# Side-chain substitutions in a minibinder against KhtT

The target is the K(+)/H(+) antiporter subunit KhtT from Sphingobacteriaceae, possibly a single domain of it.

Target sequence: MSIVRESDLIGIGKKYQIETDAGDSMVVVIHDDGRRELYRYDVEENESRCVMTLTDEESRQVAGIIGGLSYKPKALETIEVALDDLIIEWYKVVGTDVSCNKTIGELAVRKNTGASIIAGIRDTDTVINPGPDYEISPGTTLVIAGKRSNIKALKEILH

Starting minibinder: MTEKERKLEAYFVMIRDTFWAIMGKLKGVDEVQYLRIENLFKNFIVATDAQRVKIVREKAKKTAKKHAGELAKVSDEVDLVIELLQEYVDVMEQ

The predicted pose of the binder on its target:
Amino acid sequence: MSIVRESDLIGIGKKYQIETDAGDSMVVVIHDDGRRELYRYDVEENESRCVMTLTDEESRQVAGIIGGLSYKPKALETIEVALDDLIIEWYKVVGTDVSCNKTIGELAVRKNTGASIIAGIRDTDTVINPGPDYEISPGTTLVIAGKRSNIKALKEILH
Amino acid sequence: MTEKERKLEAYFVMIRDTFWAIMGKLKGVDEVQYLRIENLFKNFIVATDAQRVKIVREKAKKTAKKHAGELAKVSDEVDLVIELLQEYVDVMEQ
């Protein structure tokens, strides 16, 4: 669970204290002139060190990179494309999903949902247009396509 | 806003202005002391409440004493900011 605390530095900018799920912490100061300063706490010296200063433009670039706008991790990527009600989405299969160890054919995906599974992505391979014998396993990312109602129905039978 | 929050905001503004006054007098005159004062100010503003108490009680006064000769030209402002920092922490702990 991550925690973000915001406070005003009157006449200077805003301060954000960030604690991540991994237990890391940092402070970001967004100055009124657009500069960003990133601090980490040095436990040995009992002081905060500014580890990076970014311009407004640089901070927008870094935020885009960190946020996955340039590269989206395969396991976390969901892309929604609204072309005449067509939606394409990435669905990550987890061990608790009811679809685990079942085939596309056993789930009768097209018949039951109207949606398509157009790719299965694993660490070892990528299968384009997988057939009915394709087994769904934990760690697989499925690329799914259809209308919004089709995608909703597919997620319900996968989950 | 609570009365406590109003007091803390008022003291913060006075602390900020006093630090800026010290830094303004040192800029271009004594780079080493400018950076020292700037570092103390930055540490105060980015700190958590617990860290701010520690900074005020353990660092700020000791730093001013250690470098008193080097800070002589701004000694009145340094004395003022130390007093304001102490009052800020006192209000925060109420």

Every structure here is computed, and every change in binding is a prediction rather than a measurement.

## Trial 1: Methionine in place of Phe12, tyrosine in place of Lys59

Each trial alters the template, the best binder so far, initially the starting design. With methionine in place of Phe12 and tyrosine in place of Lys59, does it grip the target more firmly? No, much less firmly, the prediction says.

Phe12, in the binder's first helix, rests against target Leu9 and Ile12. Lys59, in the third, forms a salt bridge with target Glu47 and a hydrogen bond to the backbone of target Asn46. The variant finds no reliable binding position. Methionine offers no flat ring and tyrosine no positive charge, so either could be responsible.

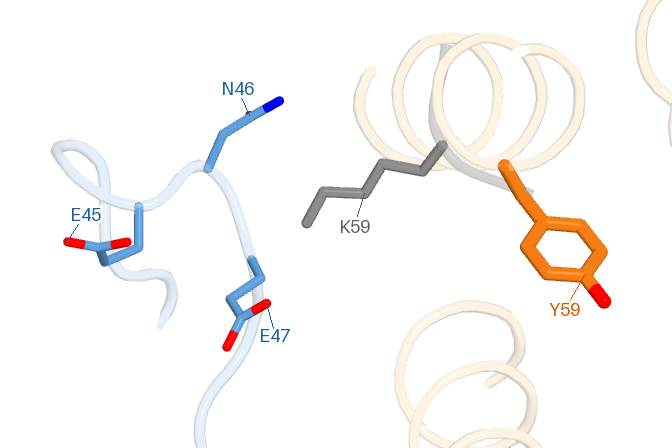
Tyrosine in place of Lys59 near target Glu45, Asn46 and Glu47, with the old side chain gray, the new one orange and target residues blue. The close-ups each come from a single predicted structure, whose polar contacts are dashed; a bond that most other predictions lack is treated as absent in the text.

## Trial 2: Glutamate in place of Arg16, aspartate in place of Phe41

Do glutamate in place of Arg16 and aspartate in place of Phe41 improve binding, or are they a liability? They are a large predicted liability.

Binder Arg16, in the first helix, and Phe41, in the second, both touch target Ile12, and the arginine also hydrogen-bonds to the backbone of target Ile10. With the two acids, no dependable complex emerges. Carboxylates are costly to bury, so they probably suit this greasy patch poorly.

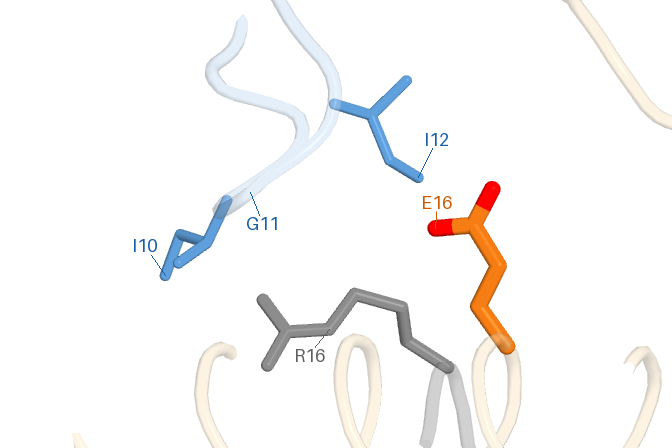
Glutamate in place of Arg16, laid onto the earlier design's pose, near target Ile10, Gly11 and Ile12.

## Trial 3: Leucine in place of Ile45, serine in place of Thr48

What would you expect from leucine in place of Ile45 and serine in place of Thr48? Expect stronger binding.

Leucine, in the binder's second helix, keeps isoleucine's contacts with target Leu9 and Ile12 and its backbone hydrogen bond to target Lys15. Serine, in the following loop, only grazes target Gln17, as threonine does. Elsewhere, binder Phe12 gains contact with target Ile10. The differently branched leucine may let the hydrophobic cluster settle better, though neither substitution is tested alone. Both enter the template.

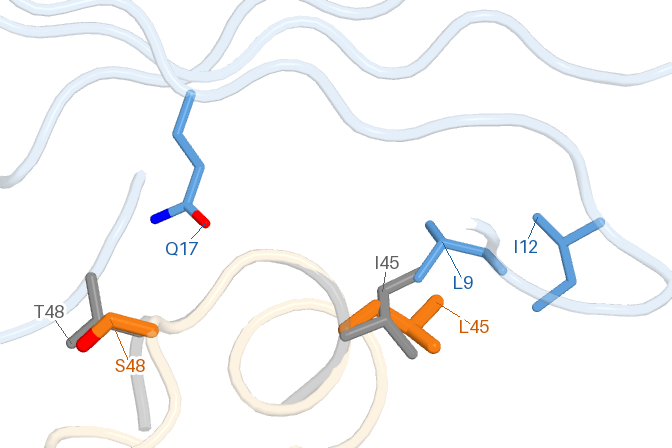
Leucine in place of Ile45 and serine in place of Thr48, with target Leu9, Ile12 and Gln17.

## Trial 4: Leucine in place of Val46, aspartate in place of Arg52

Are leucine in place of Val46 and aspartate in place of Arg52 worth having? Probably not; binding is predicted to fall.

Binder Val46, in the second helix, sits against target Val27 and Tyr39; leucine keeps both and adds target Ser48. In the third helix, aspartate removes the like-charge pairing of binder Arg52 with target Lys15 but makes no lasting contact itself. Binder Lys59 gains a hydrogen bond to the backbone of target Glu45. These changes look helpful and leave the loss unexplained, so the template stands.

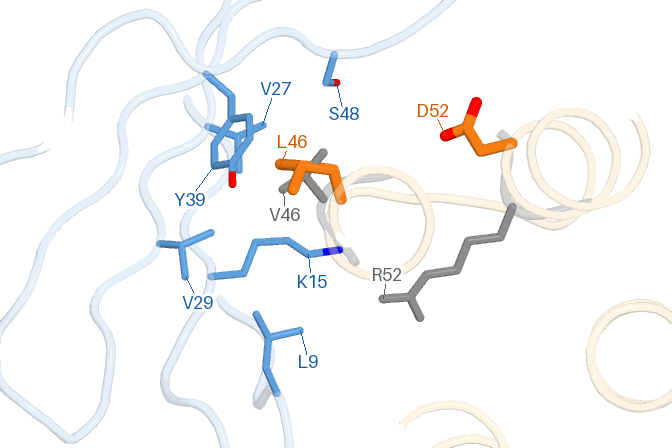
Leucine in place of Val46 and aspartate in place of Arg52, with target Leu9, Lys15, Val27, Val29, Tyr39 and Ser48.

## Trial 5: Valine in place of Arg16, histidine in place of Asn39

True or false: valine in place of Arg16, with histidine in place of Asn39, favors binding. False; the pair is predicted to weaken it.

Valine still touches target Ile12 but cannot supply arginine's hydrogen bond to the backbone of target Ile10. Histidine, in the binder's second helix, preserves asparagine's hydrogen bond to target Glu47 and also leans against that residue. Binder Leu45 loses contact with target Leu9. The missing arginine is a plausible cause, consistent with trial 2, although neither trial isolates it.

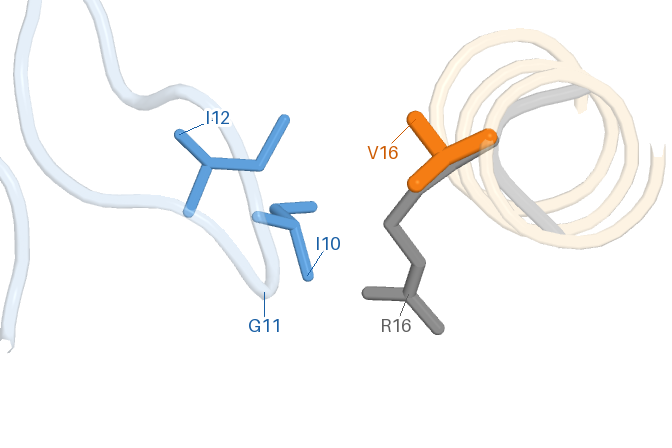
Valine in place of Arg16, near target Ile10, Gly11 and Ile12.

## Trial 6: Proline in place of Glu9, proline in place of Ala47

Given proline in place of both Glu9 and Ala47, does the binder hold on more tightly? No, its predicted hold is far weaker.

Binder Glu9, in the first helix, lies against target Ile10, while Ala47, in the loop, makes a backbone hydrogen bond to target Lys15. The variant has no convincing docked arrangement. Proline lacks an amide hydrogen and restricts the backbone, so it could disturb the helix, the loop's bond or both.

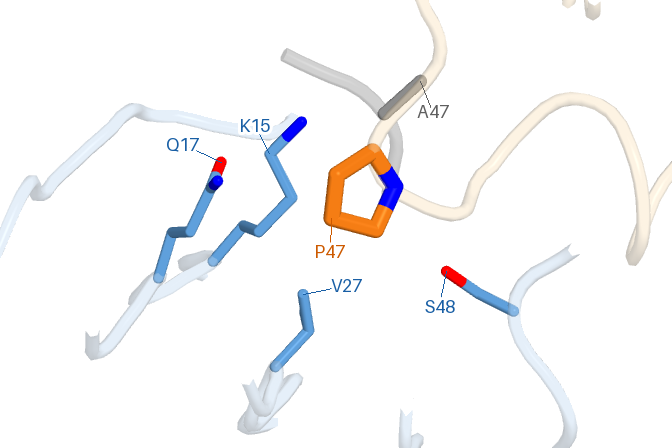
Proline in place of Ala47, near target Lys15, Gln17, Val27 and Ser48.

## Trial 7: Valine in place of Ser48, glutamate in place of Asp76

Are valine in place of Ser48 and glutamate in place of Asp76 a help or a hindrance? A help: predicted binding improves.

Where binder Ser48 merely brushes target Gln17, valine makes a real contact, plausibly because its two methyl groups offer more nonpolar surface. Position 76, in the binder's fourth helix, stays off the interface. Binder Arg52 now meets target Tyr41 and is no longer close to target Lys15, and binder Lys59 adds a hydrogen bond to the backbone of target Glu45. Credit cannot be divided between the substitutions, and both join the template.

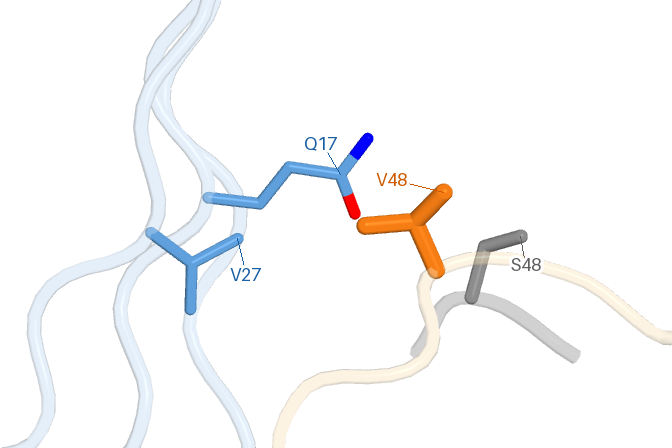
Valine in place of Ser48, beside target Gln17 and Val27.

## Trial 8: Glutamate in place of Leu80

What should happen with glutamate in place of Leu80? Expect roughly unchanged binding.

Neither side chain at this position in the binder's fourth helix keeps contact with the target, which probably explains why so different a chemistry matters so little. The template retains leucine.

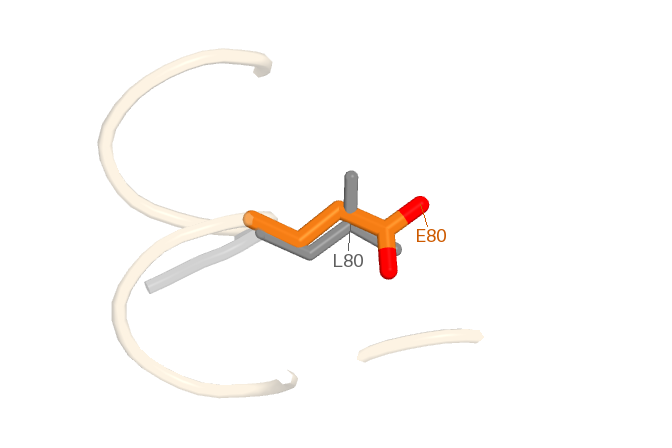
Glutamate in place of Leu80, with no target residue close enough to be drawn.

## Trial 9: Glycine in place of Arg52

Is glycine in place of Arg52 worthwhile? Not for binding; little change is predicted.

Binder Arg52 rests on target Tyr41, and glycine, having no side chain, gives up that contact. Arginine apparently contributes little overall here. It nevertheless stays in the template.

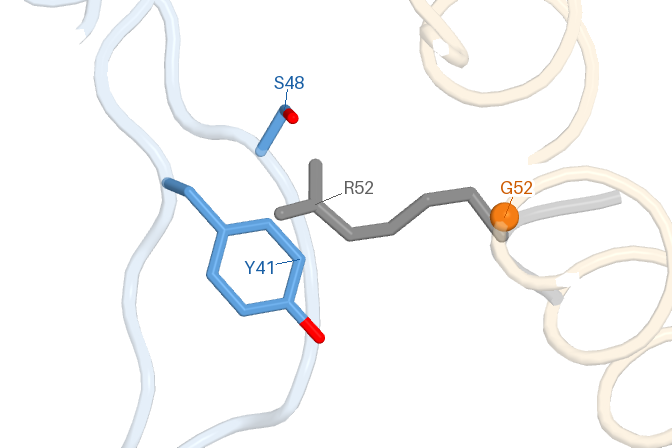
Glycine in place of Arg52, near target Tyr41 and Ser48.

## Trial 10: Glutamine in place of Arg52

True or false: glutamine in place of Arg52 favors binding. True, according to the prediction.

Glutamine lies against target Tyr41 just as arginine does, so the contacts alone do not explain the gain. Perhaps arginine's length or charge offsets the value of its contact, whereas glycine sheds both benefit and cost, and glutamine keeps mainly the benefit. This single substitution is carried into the template.

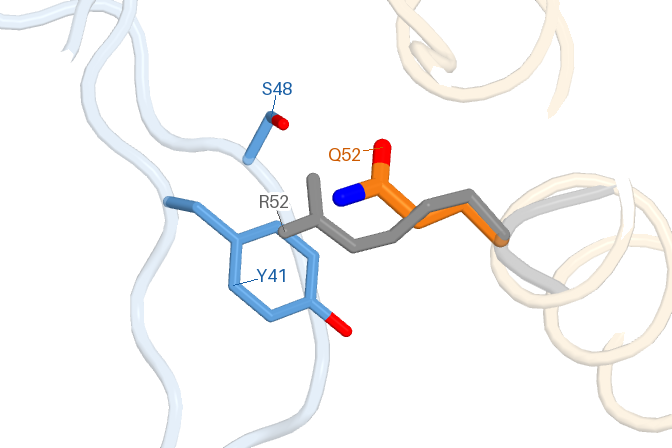
Glutamine in place of Arg52, near target Tyr41 and Ser48.

## Trial 11: Phenylalanine in place of Glu9, tyrosine in place of Gln52

With phenylalanine in place of Glu9 and tyrosine in place of Gln52, is the target held more firmly? No, far less firmly in the model.

Binder Glu9 and Gln52 touch target Ile10 and Tyr41, respectively. Aromatic rings might seem natural partners for those residues, yet the variant cannot be placed on the target with confidence. One or both rings may be too bulky.

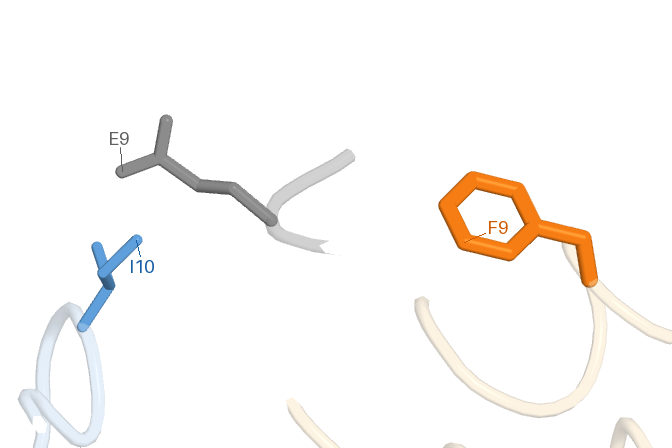
Phenylalanine in place of Glu9, laid onto the earlier design's pose, beside target Ile10.

## Trial 12: Lysine in place of Leu35, glutamate in place of Lys62

Do lysine in place of Leu35 and glutamate in place of Lys62 strengthen binding or weaken it? Neither; the pair is predicted to be about neutral.

These positions, in the binder's second and third helices, have no persistent target contact before or after, so the new charges presumably find no partner there. Neither substitution is kept.

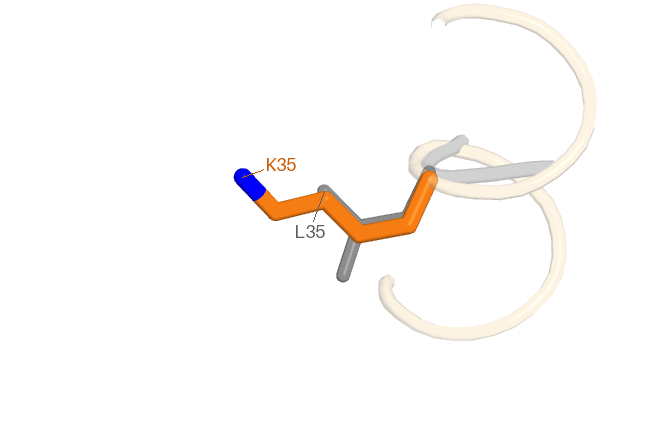
Lysine in place of Leu35, with no target residue near enough to show.

## Trial 13: Aspartate in place of Glu9

What would you expect of aspartate in place of Glu9? Expect much the same binding.

Aspartate preserves the negative charge and, though one carbon shorter, still reaches target Ile10. The contact seems to tolerate either acid, and the template keeps glutamate.

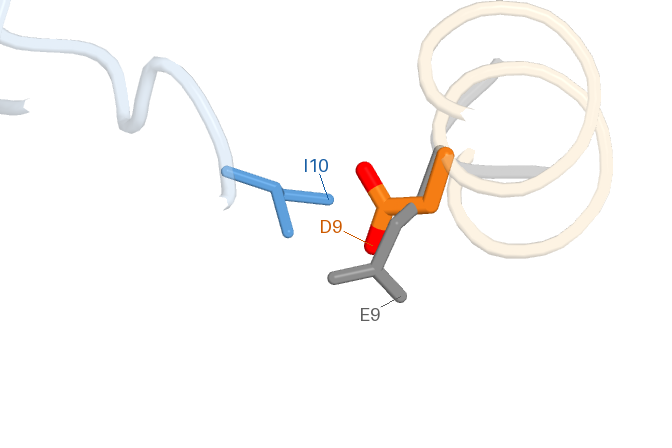
Aspartate in place of Glu9, beside target Ile10.

## Trial 14: Aspartate in place of Glu9, tyrosine in place of His67

Is it worth combining aspartate in place of Glu9 with tyrosine in place of His67? Not for binding, which is predicted to stay about level.

Aspartate again maintains the contact with target Ile10. In the binder's third helix, neither histidine nor tyrosine engages the target. Set beside trial 13, this suggests that the tyrosine adds little, and the template is unchanged.

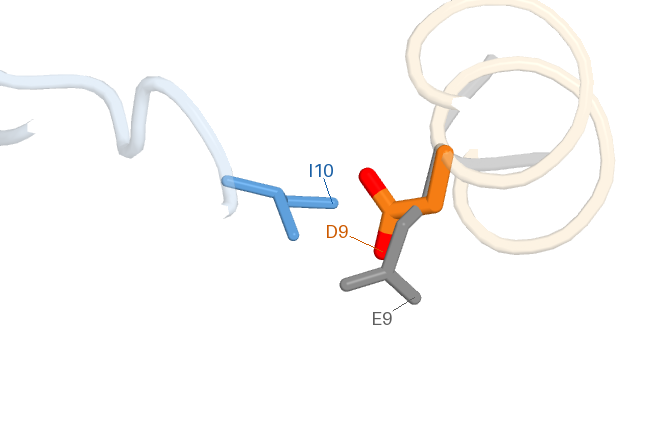
Aspartate in place of Glu9, shown with target Ile10.

## Trial 15: Leucine in place of Arg57

True or false: leucine in place of Arg57 favors binding. False; predicted binding is essentially unaffected.

This position in the binder's third helix has no stable target contact with either side chain. Binder Phe41 loses its contact with target Ile12 at no evident cost, perhaps because other binder residues still cover that isoleucine. Arginine stays.

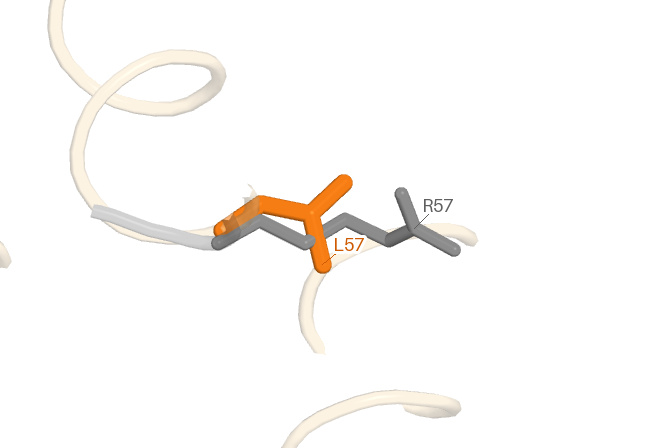
Leucine in place of Arg57, with no target residue within drawing range.

## The resulting design

The best design is the template from trial 10. Relative to the start, it has leucine in place of Ile45, valine in place of Thr48, glutamine in place of Arg52 and glutamate in place of Asp76. It is predicted to bind far better, through a confidently modelled interface.

Final sequence: MTEKERKLEAYFVMIRDTFWAIMGKLKGVDEVQYLRIENLFKNFLVAVDAQQVKIVREKAKKTAKKHAGELAKVSEEVDLVIELLQEYVDVMEQ

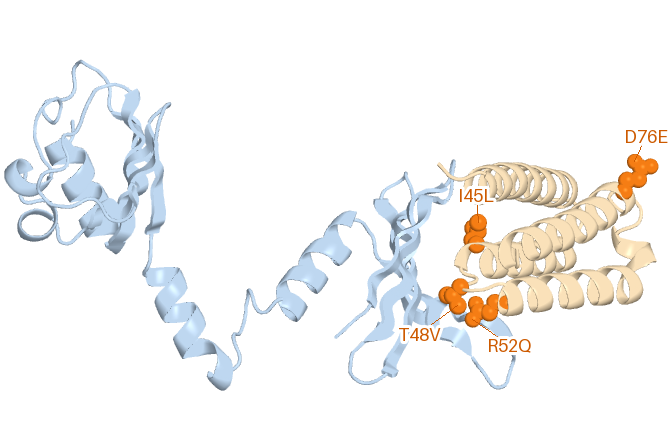
The whole final complex, with the target pale blue, the binder pale orange and side chains that differ from the start as orange spheres.

## What this target wants from a binder

The predictions favor largely nonpolar cover for target Leu9, Ile10 and Ile12, supplied by binder Phe12, Val13, Trp20, Phe41 and Leu45. At the edge of this patch, they favor keeping binder Arg16, which bonds to the target's backbone, and accept either acid at position 9.

Along the target's strands, the favored binder offers backbone hydrogen bonds from Leu45 and Ala47 to target Lys15. It sets compact hydrophobic side chains nearby: Val46 against target Val27 and Tyr39, and Val48 against target Gln17. Neutral glutamine at binder position 52, against target Tyr41, is the only gain traced to a single substitution.

Around target Glu45 through Ser48, the favored design relies on hydrogen-bond donors and a positive charge from binder Asn39, Asn43 and Lys59, with binder Ile55 resting on target Asn46.

The predictions argue against acids at binder positions 16 and 41, prolines at 9 and 47, aromatic rings at 9 and 52, and replacing Phe12 and Lys59, though each warning rests on a pair changed together. The substitutions tried at binder positions 35, 57, 62, 67 and 80, all off the interface, leave predicted binding about where it is.